Target, ribonuclease HII from Acidobacteriota: MGVPVLSSEVETRPSCGTRYERQAWRAGHRRVAGVDEVGRGALFGPVLAGAVILNPADRIRGLQDSKRLSSQQRETLAAEIRRRALAWALGSVDAAEIDRINIYQASRLAMRKAVLELDLSPDLLLVDALRLDLPIPQVSIIHGDALSISIAAASILAKVERDALMREWDGRFPQYELARNKGYPTPAHRAKLQEHGPTPLHRRSYAPVAAAAALHSLASGGLLLPFPEGEEQRQESLADALPRRSKSPIFSDSNSR

Starting nanobody, numbered sequentially along the chain: QVQLVESGGGLVQPGGSLRLSCAASGFTFDEEIMNWVRQPPGKGLEWVSDIIPDTGSTTYADSVEGRFTIIRDNDKKMVYLQMTSLKTEDTAVYYCARGMRVSTPSGSSFLSDYEGQGTQVTVSS

Predicted starting complex, target first:
């Protein structure tokens, strides 16, 4: 239950719009990509990034901070983005790689992968908070998913796809309730982690996972059962099967290159 | 027609203060990100500060953080730069601009159009 806001204060709050895109378009950039990642704080599964080049001539209404949207609204918008964007792609970095290179580098790598998978080469990047190691001009925007419709679109795509992966893994590891917690360190997820120990898909470098792993290596009389054969192959298969736009519309009215 | 007219520059001693003004016309000012950029003698453009239209959130270059304050007045279509504790390194032509910083591996650039002559700030004892 919220307090109504009936003043210009509502009108002065940051809103998701085109203020960054307009500056880029005025400067002659035609292929502006928004970039964002999701899953940085999760104990389970990959960090996943989206990259989206929106069509300036075909505005998708309702793009905003994904946290302000219901699950159904995000899925509807994701379908519209996939249908109407000029290009979009996803990038993923799995739990094992996160453990190897740390989450900061893993997030940057996932974003880099998403950008490089775009079927249309961007000429400017609008990136949420981070700077990517790419030769493409870029603008890093703190809270960019709340300010840029391009970053918001990337965030929505990444969120929808990561949530779908968590629902799929919930079917394979029902004891962790992944469809509900999306792999994040909720009290329930921590409790199940302590009860059952980590899976191969848990991020062993994260403190709650490391603690649970240590506890289960010391338990001699517990119900420590091996995980079903093939979970590691399943994770790799899901990551390799990430959707992307296989072909992009070409600007037929612009100067071709 | 977009116009940005800067004023308020001058000669000032180190440690002094100065307030720059920028009058905007020809566009929807209250929807645009506004900036100050400067060009020191013999050097390229250097971004100084920005202010977004919605909340008035500001950012600053490390070199001016804590000494400079960017202010916008949407009713008057004005941008100001309040400068204090001025140093000789602050000597430059100052421009107000609508635009944004862009980074590459080789450095930074600023995407904007520039109107008029800017305003000269000289910090010298």
């Amino acid at each position: 239950m919220g307090v109504p806001v009936l003043s210009s204060e509502v009108e002065t709050r940051p809103s998701c719009g085109t203020r960054y895109e307009r500056q880029a378009w005025r400067a002659g950039h035609r292929r502006v990509a928004g970039v964002d990642e999701v899953g940085r704080g999760a104990l389970f599964g990959p960090v996943l990034a989206g990259a989206v080049i929106l069509n300036p001539a075909d505005r998708i209404r309702g793009l905003q901070d994904s946290k302000r949207l219901s699950s159904q609204q995000r899925e509807t918008l994701a379908a519209e983005i996939r249908r109407r964007a000029l290009a979009w792609a996803l990038g993923s970095v799995d739990a094992a790689e996160i453990d190897r290179i740390n989450i900061y580098q893993a997030s940057r790598l996932a974003m880099r992968k998403a950008v490089l998978e775009l079927d249309l080469s961007p000429d400017l990047l609008l990136v949420d908070a981070l700077r990517l190691d790419l030769p493409i001009p870029q603008v890093s925007i703190i809270h960019g998913d709340a300010l840029s419709i391009s970053i918001a679109a990337a965030s929505i795509l990444a969120k929808v796809e990561r949530d779908a992966l968590m629902r799929e893994w919930d079917g394979r590891f029902p004891q962790y309730e992944l469809a509900r917690n999306k792999g994040y360190p909720t009290p329930a997820h921590r409790a199940k982690l302590q009860e059952h120990g980590p899976t191969p898909l848990h991020r062993r470098s994260y403190a709650p996972v490391a603690a649970a792993a240590a506890l289960h290596s010391l338990a001699s009389g517990g119900l420590l059962l091996p995980f079903p054969e093939g979970e590691e192959q399943r994770q790799e298969s899901l990551a390799d099967a990430l959707p992307r736009r296989s072909k992009s519309p070409i600007f037929s009215d612009s100067n071709s290159r | 027609q977009v116009q940005l007219v800067e004023s308020g520059g001058g000669l000032v001693q180190p440690g002094g203060s100065l307030r720059l003004s920028c009058a905007a016309s020809g566009f929807t000012f209250d929807e645009e990100i506004m900036n100050w950029v400067r060009q020191p003698p013999g050097k390229g453009l250097e971004w100084v500060s920005d202010i977004i239209p919605d909340t008035g959130s500001t950012t600053y270059a490390d070199s001016v953080e804590g000494r400079f304050t960017i202010i916008r007045d949407n009713d008057k279509k004005m941008v100001y730069l309040q400068m204090t504790s001025l140093k000789t390194e602050d000597t430059a032509v100052y421009y107000c601009a609508r635009g944004m910083r862009v980074s590459t591996p080789s450095g930074s650039s600023f995407l904007s159009d520039y109107e008029g002559q800017g305003t000269q700030v000289t910090v010298s004892s």

All structures and binding effects here are computed estimates that have yet to be confirmed by experiment.

## Variant 1: D54->Q

Binder D54, in CDR2, lies against target P14, hydrogen-bonds to S15 and forms a salt bridge with R19. The D54->Q edit decreases the binder's predicted affinity for the target, so the starting design remains the baseline.

Glutamine only grazes target P14 and R19. The likely cost is giving up the charge pair and hydrogen bonds without gaining any packing in return.

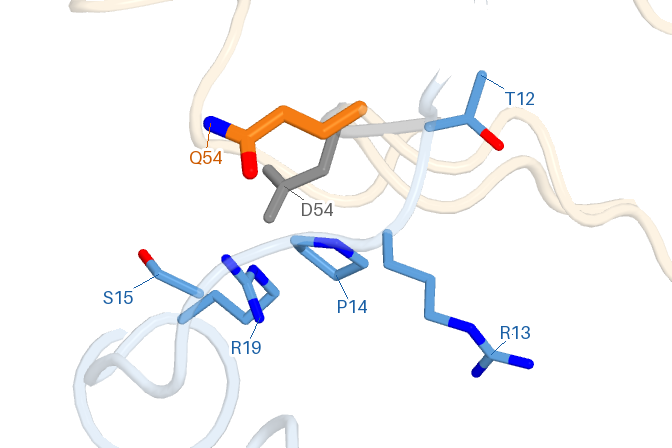
D54->Q beside target P14, S15 and R19, with the old side chain in gray, the new one in orange and target residues in blue. These views use one predicted model apiece and draw its polar contacts as dashes; the discussion ignores those that don't recur across predictions.

## Variant 2: R98->E and M100->V

At the start of CDR3, binder R98 rests against target R26 despite their like charges, while binder M100 covers target Y20, Q23, A24 and V139. Computed against the baseline, R98->E with M100->V is strongly negative for binding, and both are dropped.

The variant has no reliable modelled pose, so its contacts are unknown. Valine may be too short for this patch, or the charge reversal may disturb the loop.

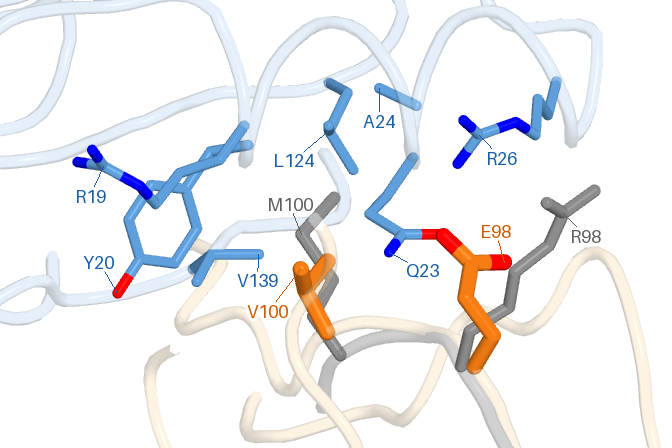
R98->E and M100->V laid onto the baseline pose, near target Y20, Q23, R26 and V139.

## Variant 3: M100->L and S103->Y

Binder M100 spans the target's helix, at Y20, Q23 and A24, and its strand, at V139. Binder S103 touches target R131 and shares a backbone hydrogen bond with Q138. Swapping in M100->L and S103->Y is predicted to make a stronger binder, which becomes the baseline.

Leucine keeps methionine's contacts except target A24. Tyrosine retains the backbone bond and the R131 contact while adding packing against target Q138. The broad ring or the less flexible leucine could each contribute.

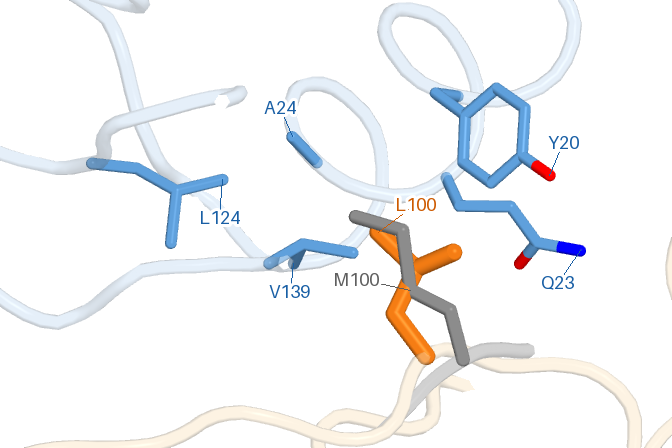
M100->L among target Y20, Q23, A24, L124 and V139.

## Variant 4: L100->F and R101->P

Binder L100 contacts target Y20, Q23 and V139, and binder R101 sits near the like charge of target R131. Together, L100->F and R101->P sharply decrease predicted affinity, and the baseline stands.

Phenylalanine reaches the same residues as leucine, and proline just brushes target V139. The contacts do not explain so large a loss. Proline may distort CDR3, though the bulkier ring could share the blame.

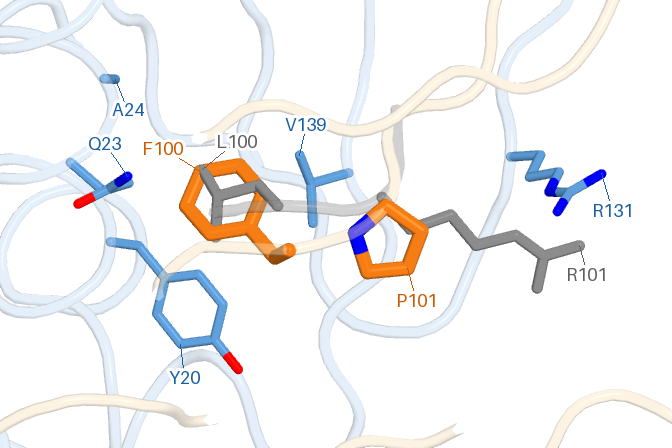
L100->F and R101->P with target Y20, Q23, R131 and V139.

## Variant 5: T104->N

Binder T104, midway along CDR3, leans on P137 in a target loop. Against the baseline, T104->N computes as about flat for binding and is not kept.

Asparagine also meets target P137, although binder P105 loses touch with target L134. Either small polar side chain seems adequate here.

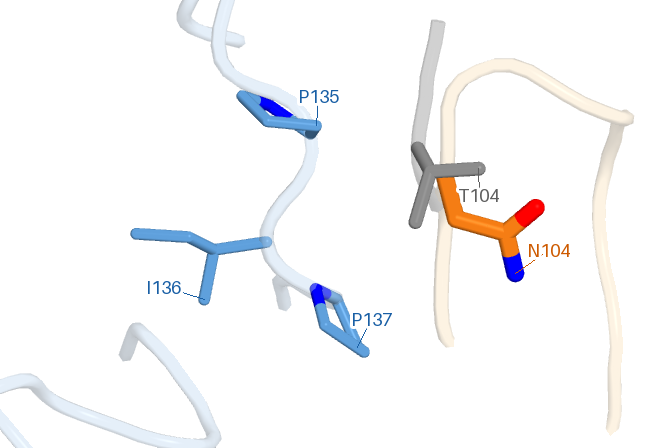
T104->N beside target P135, I136 and P137.

## Variant 6: T28->D, D54->I and L111->I

Binder T28, in CDR1, has no consistent target contact. In this baseline, binder D54 pairs with target R19, and L111, late in the binder's CDR3, touches target A27 and H29. Swapping in T28->D, D54->I and L111->I is expected to strengthen binding, and all three carry forward.

I54 lies against target S15 and R19, I111 keeps only target A27, and D28 still has no steady partner. Binder E31 gains salt bridges to target R13 and R19 but loses its backbone hydrogen bond to R22. Plausibly, isoleucine supplies packing while E31 takes over the charge pairing, but no edit is tested alone.

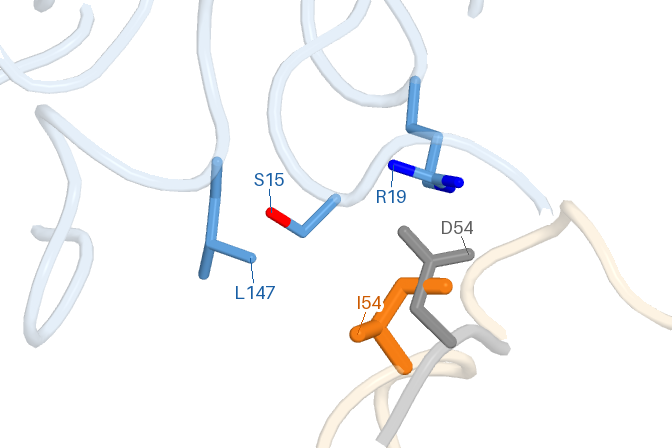
D54->I near target S15, R19 and L147.

## Variant 7: E31->D

Binder E31, in CDR1, now forms salt bridges with target R13 and R19. The E31->D edit increases predicted affinity and joins the baseline.

Aspartate nestles against target R13 and R19, forms salt bridges with R19 and R22, and restores the backbone hydrogen bond to R22. The shorter acid probably lets the loop fit more closely into this arginine cluster.

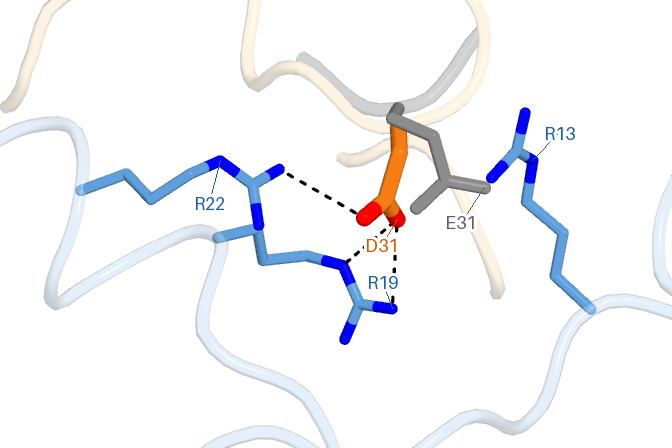
E31->D among target R13, R19 and R22.

## Variant 8: G99->E

Binder G99, in CDR3, hydrogen-bonds through its backbone to target Q23. The computed effect of G99->E is strongly negative for binding, so glycine stays.

No dependable pose emerges. There may be no room for a side chain this close to the target helix, or the loop may need glycine's backbone freedom.

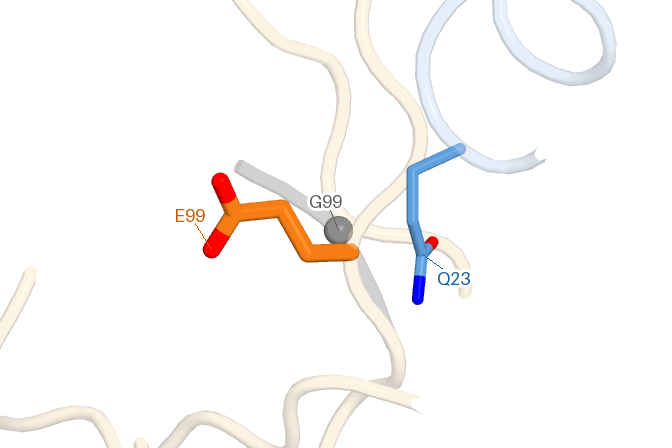
G99->E laid onto the baseline pose, beside target Q23.

## Variant 9: R101->K

Binder R101 only skims target Q138 and V139 in this baseline. Swapping in R101->K is predicted to leave an about equally good binder, and the baseline is unchanged.

Lysine makes just a glancing contact with target V139. One long, positive side chain apparently stands in for the other.

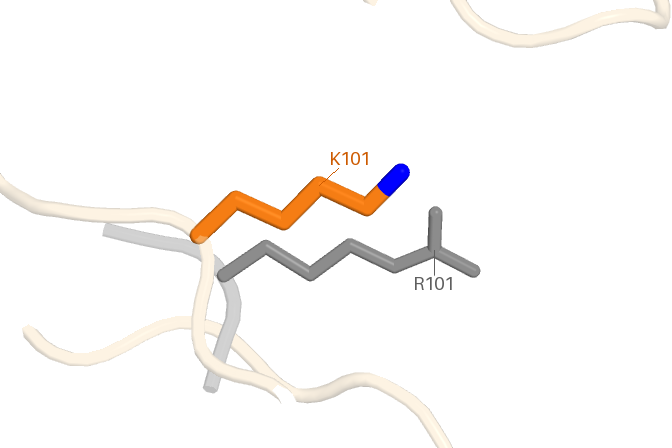
R101->K, with no target residue close enough to be drawn.

## Variant 10: R101->A

The R101->A edit trims the same binder arginine, at the fringe of target Q138 and V139, to a methyl group. It greatly decreases predicted affinity and is discarded.

Alanine still grazes both residues, but the pose shifts. Binder D28 loses a salt bridge it has by now formed with target R13, and binder D31 loses its packing against target R13 and R19. Since lysine is tolerated, a long or positive side chain at 101 may help orient the binder indirectly.

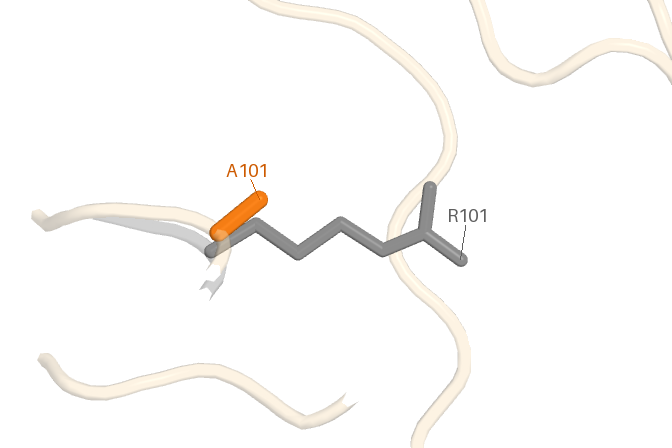
R101->A, with no target residue near enough to appear.

## Variant 11: I54->E and L100->F

Binder I54 rests on target R13, S15 and R19, and binder L100 on target Y20, Q23 and V139. Computed against the baseline, I54->E with L100->F is negative for binding, and neither is kept.

Glutamate trades isoleucine's packing for a salt bridge to target R19, and binder D28 and D31 lose hold of target R13. Phenylalanine extends its reach to target A24 and L124, so a wider footprint does not guarantee improvement. Lost packing at 54 or crowding at 100 could be responsible.

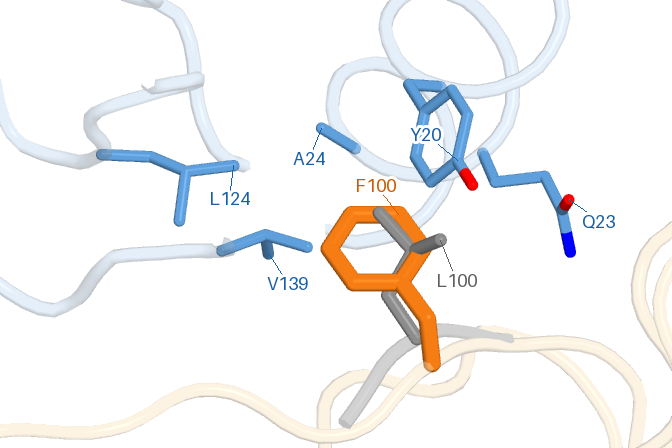
L100->F among target Y20, Q23, A24, L124 and V139.

## Variant 12: D31->E and Y103->S

Binder D31 engages target R13, R19 and R22, while binder Y103 lies along target R131 and Q138. Restoring the starting residues with D31->E and Y103->S is predicted to give a weaker binder, so the baseline holds.

Both positions keep their backbone hydrogen bonds but lose their packing. Glutamate pairs with target R13 and R19, giving up the salt bridge to R22. This agrees with the earlier preference for aspartate and leaves tyrosine's own contribution unresolved.

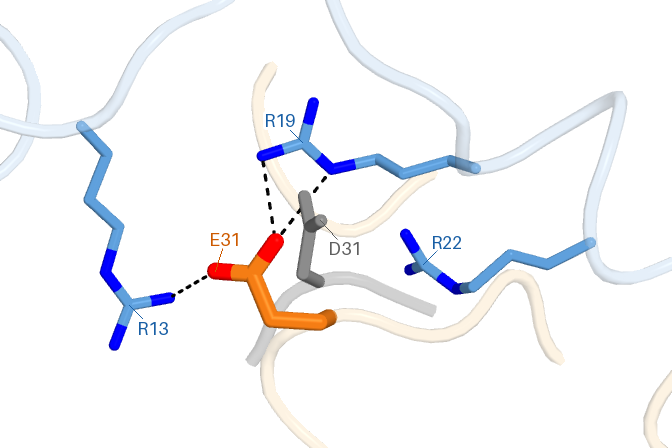
D31->E with target R13, R19 and R22.

## Variant 13: I33->Q

Binder I33, in CDR1, presses against target R19 and Y20, with a backbone hydrogen bond to Q23. The I33->Q edit lowers modelled affinity and is not adopted.

Glutamine keeps the backbone bond and adds a hydrogen bond to target Y20, and binder D113 gains a salt bridge to target R26. However, the packing at 33 disappears, as does binder D31's backbone bond to target R22. This face of the helix seems to prefer nonpolar cover.

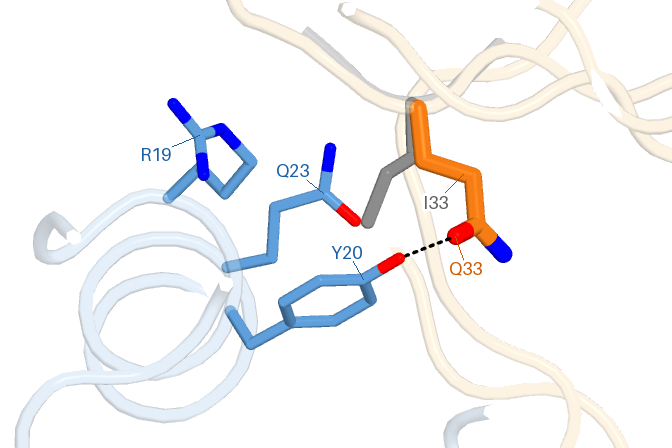
I33->Q beside target R19, Y20 and Q23.

## Variant 14: E32->L

Binder E32, also in CDR1, forms salt bridges with target R22 and R26 and a hydrogen bond with Q23. Relative to the baseline, E32->L is roughly flat for predicted binding, and glutamate is retained.

Leucine rests against target Q23. Binder D28 switches from target R13 to R22 and R26, while binder D31 loses its contact with target R13 and its backbone bond to R22. The nearby D28 probably compensates for the missing acid.

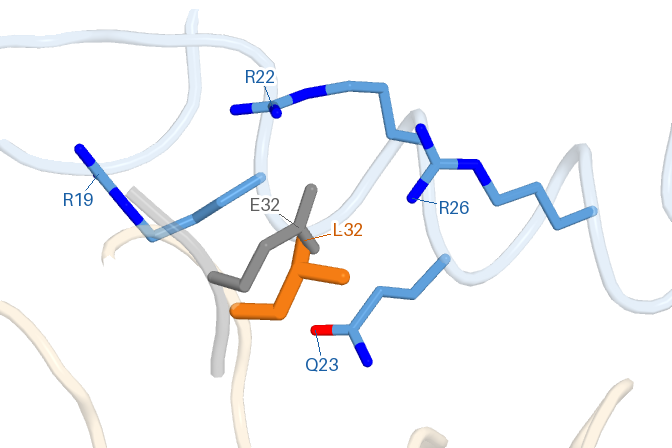
E32->L near target R19, R22, Q23 and R26.

## Variant 15: R98->K

Binder R98 lies against the similarly charged target R26. Swapping in R98->K is predicted to leave a much weaker binder, so arginine stays.

Lysine remains near the charge of target R26 but no longer packs against it. Binder D28 also loses its salt bridge to target R13, and binder D31 its packing against target R13 and R19. Arginine's flat guanidinium group may provide stacking that neither lysine nor the earlier glutamate can.

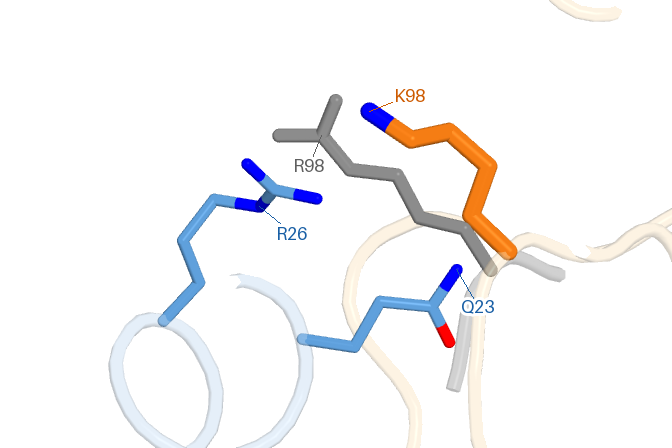
R98->K beside target Q23 and R26.

## The resulting design

The best design is variant 7, with far better predicted binding than the start: QVQLVESGGGLVQPGGSLRLSCAASGFDFDDEIMNWVRQPPGKGLEWVSDIIPITGSTTYADSVEGRFTIIRDNDKKMVYLQMTSLKTEDTAVYYCARGLRVYTPSGSSFISDYEGQGTQVTVSS

It carries T28->D, E31->D, D54->I, M100->L, S103->Y and L111->I, and its interface is modelled with confidence.

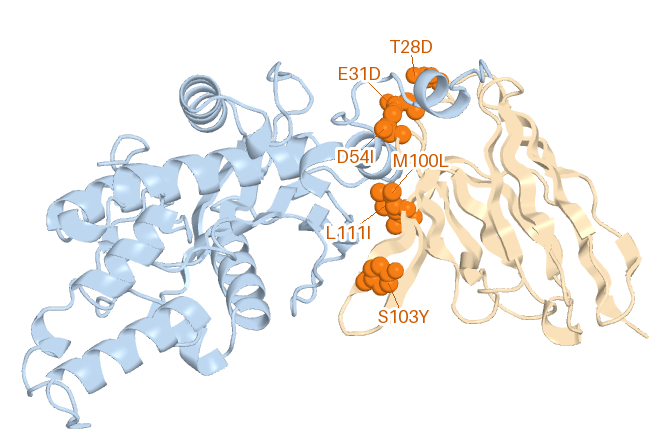
The final complex, with the target in pale blue, the binder in pale orange and side chains that differ from the start as orange spheres.

## What the target wants

The predictions favor an acidic CDR1 facing target R13, R19, R22 and R26. Aspartate at binder position 31 has the clearest support, while the acid at 32 appears replaceable when D28 is present. Beside these charges, they favor aliphatic packing from binder I33 and, with less direct evidence, I54 and L100. Binder Y103 lies along the target strand at Q138, though its benefit is never isolated.

In CDR3, the predictions favor arginine at 98, glycine at 99 and arginine or lysine at 101, with threonine or asparagine acceptable at 104. They argue against glutamine at 33 or 54, lysine at 98, glutamate at 99 and alanine at 101. Valine or phenylalanine at 100, proline at 101 and glutamate at 54 or 98 are suspect, but appear only in paired edits. A binder arginine should not be removed merely because it faces a like charge or makes little contact.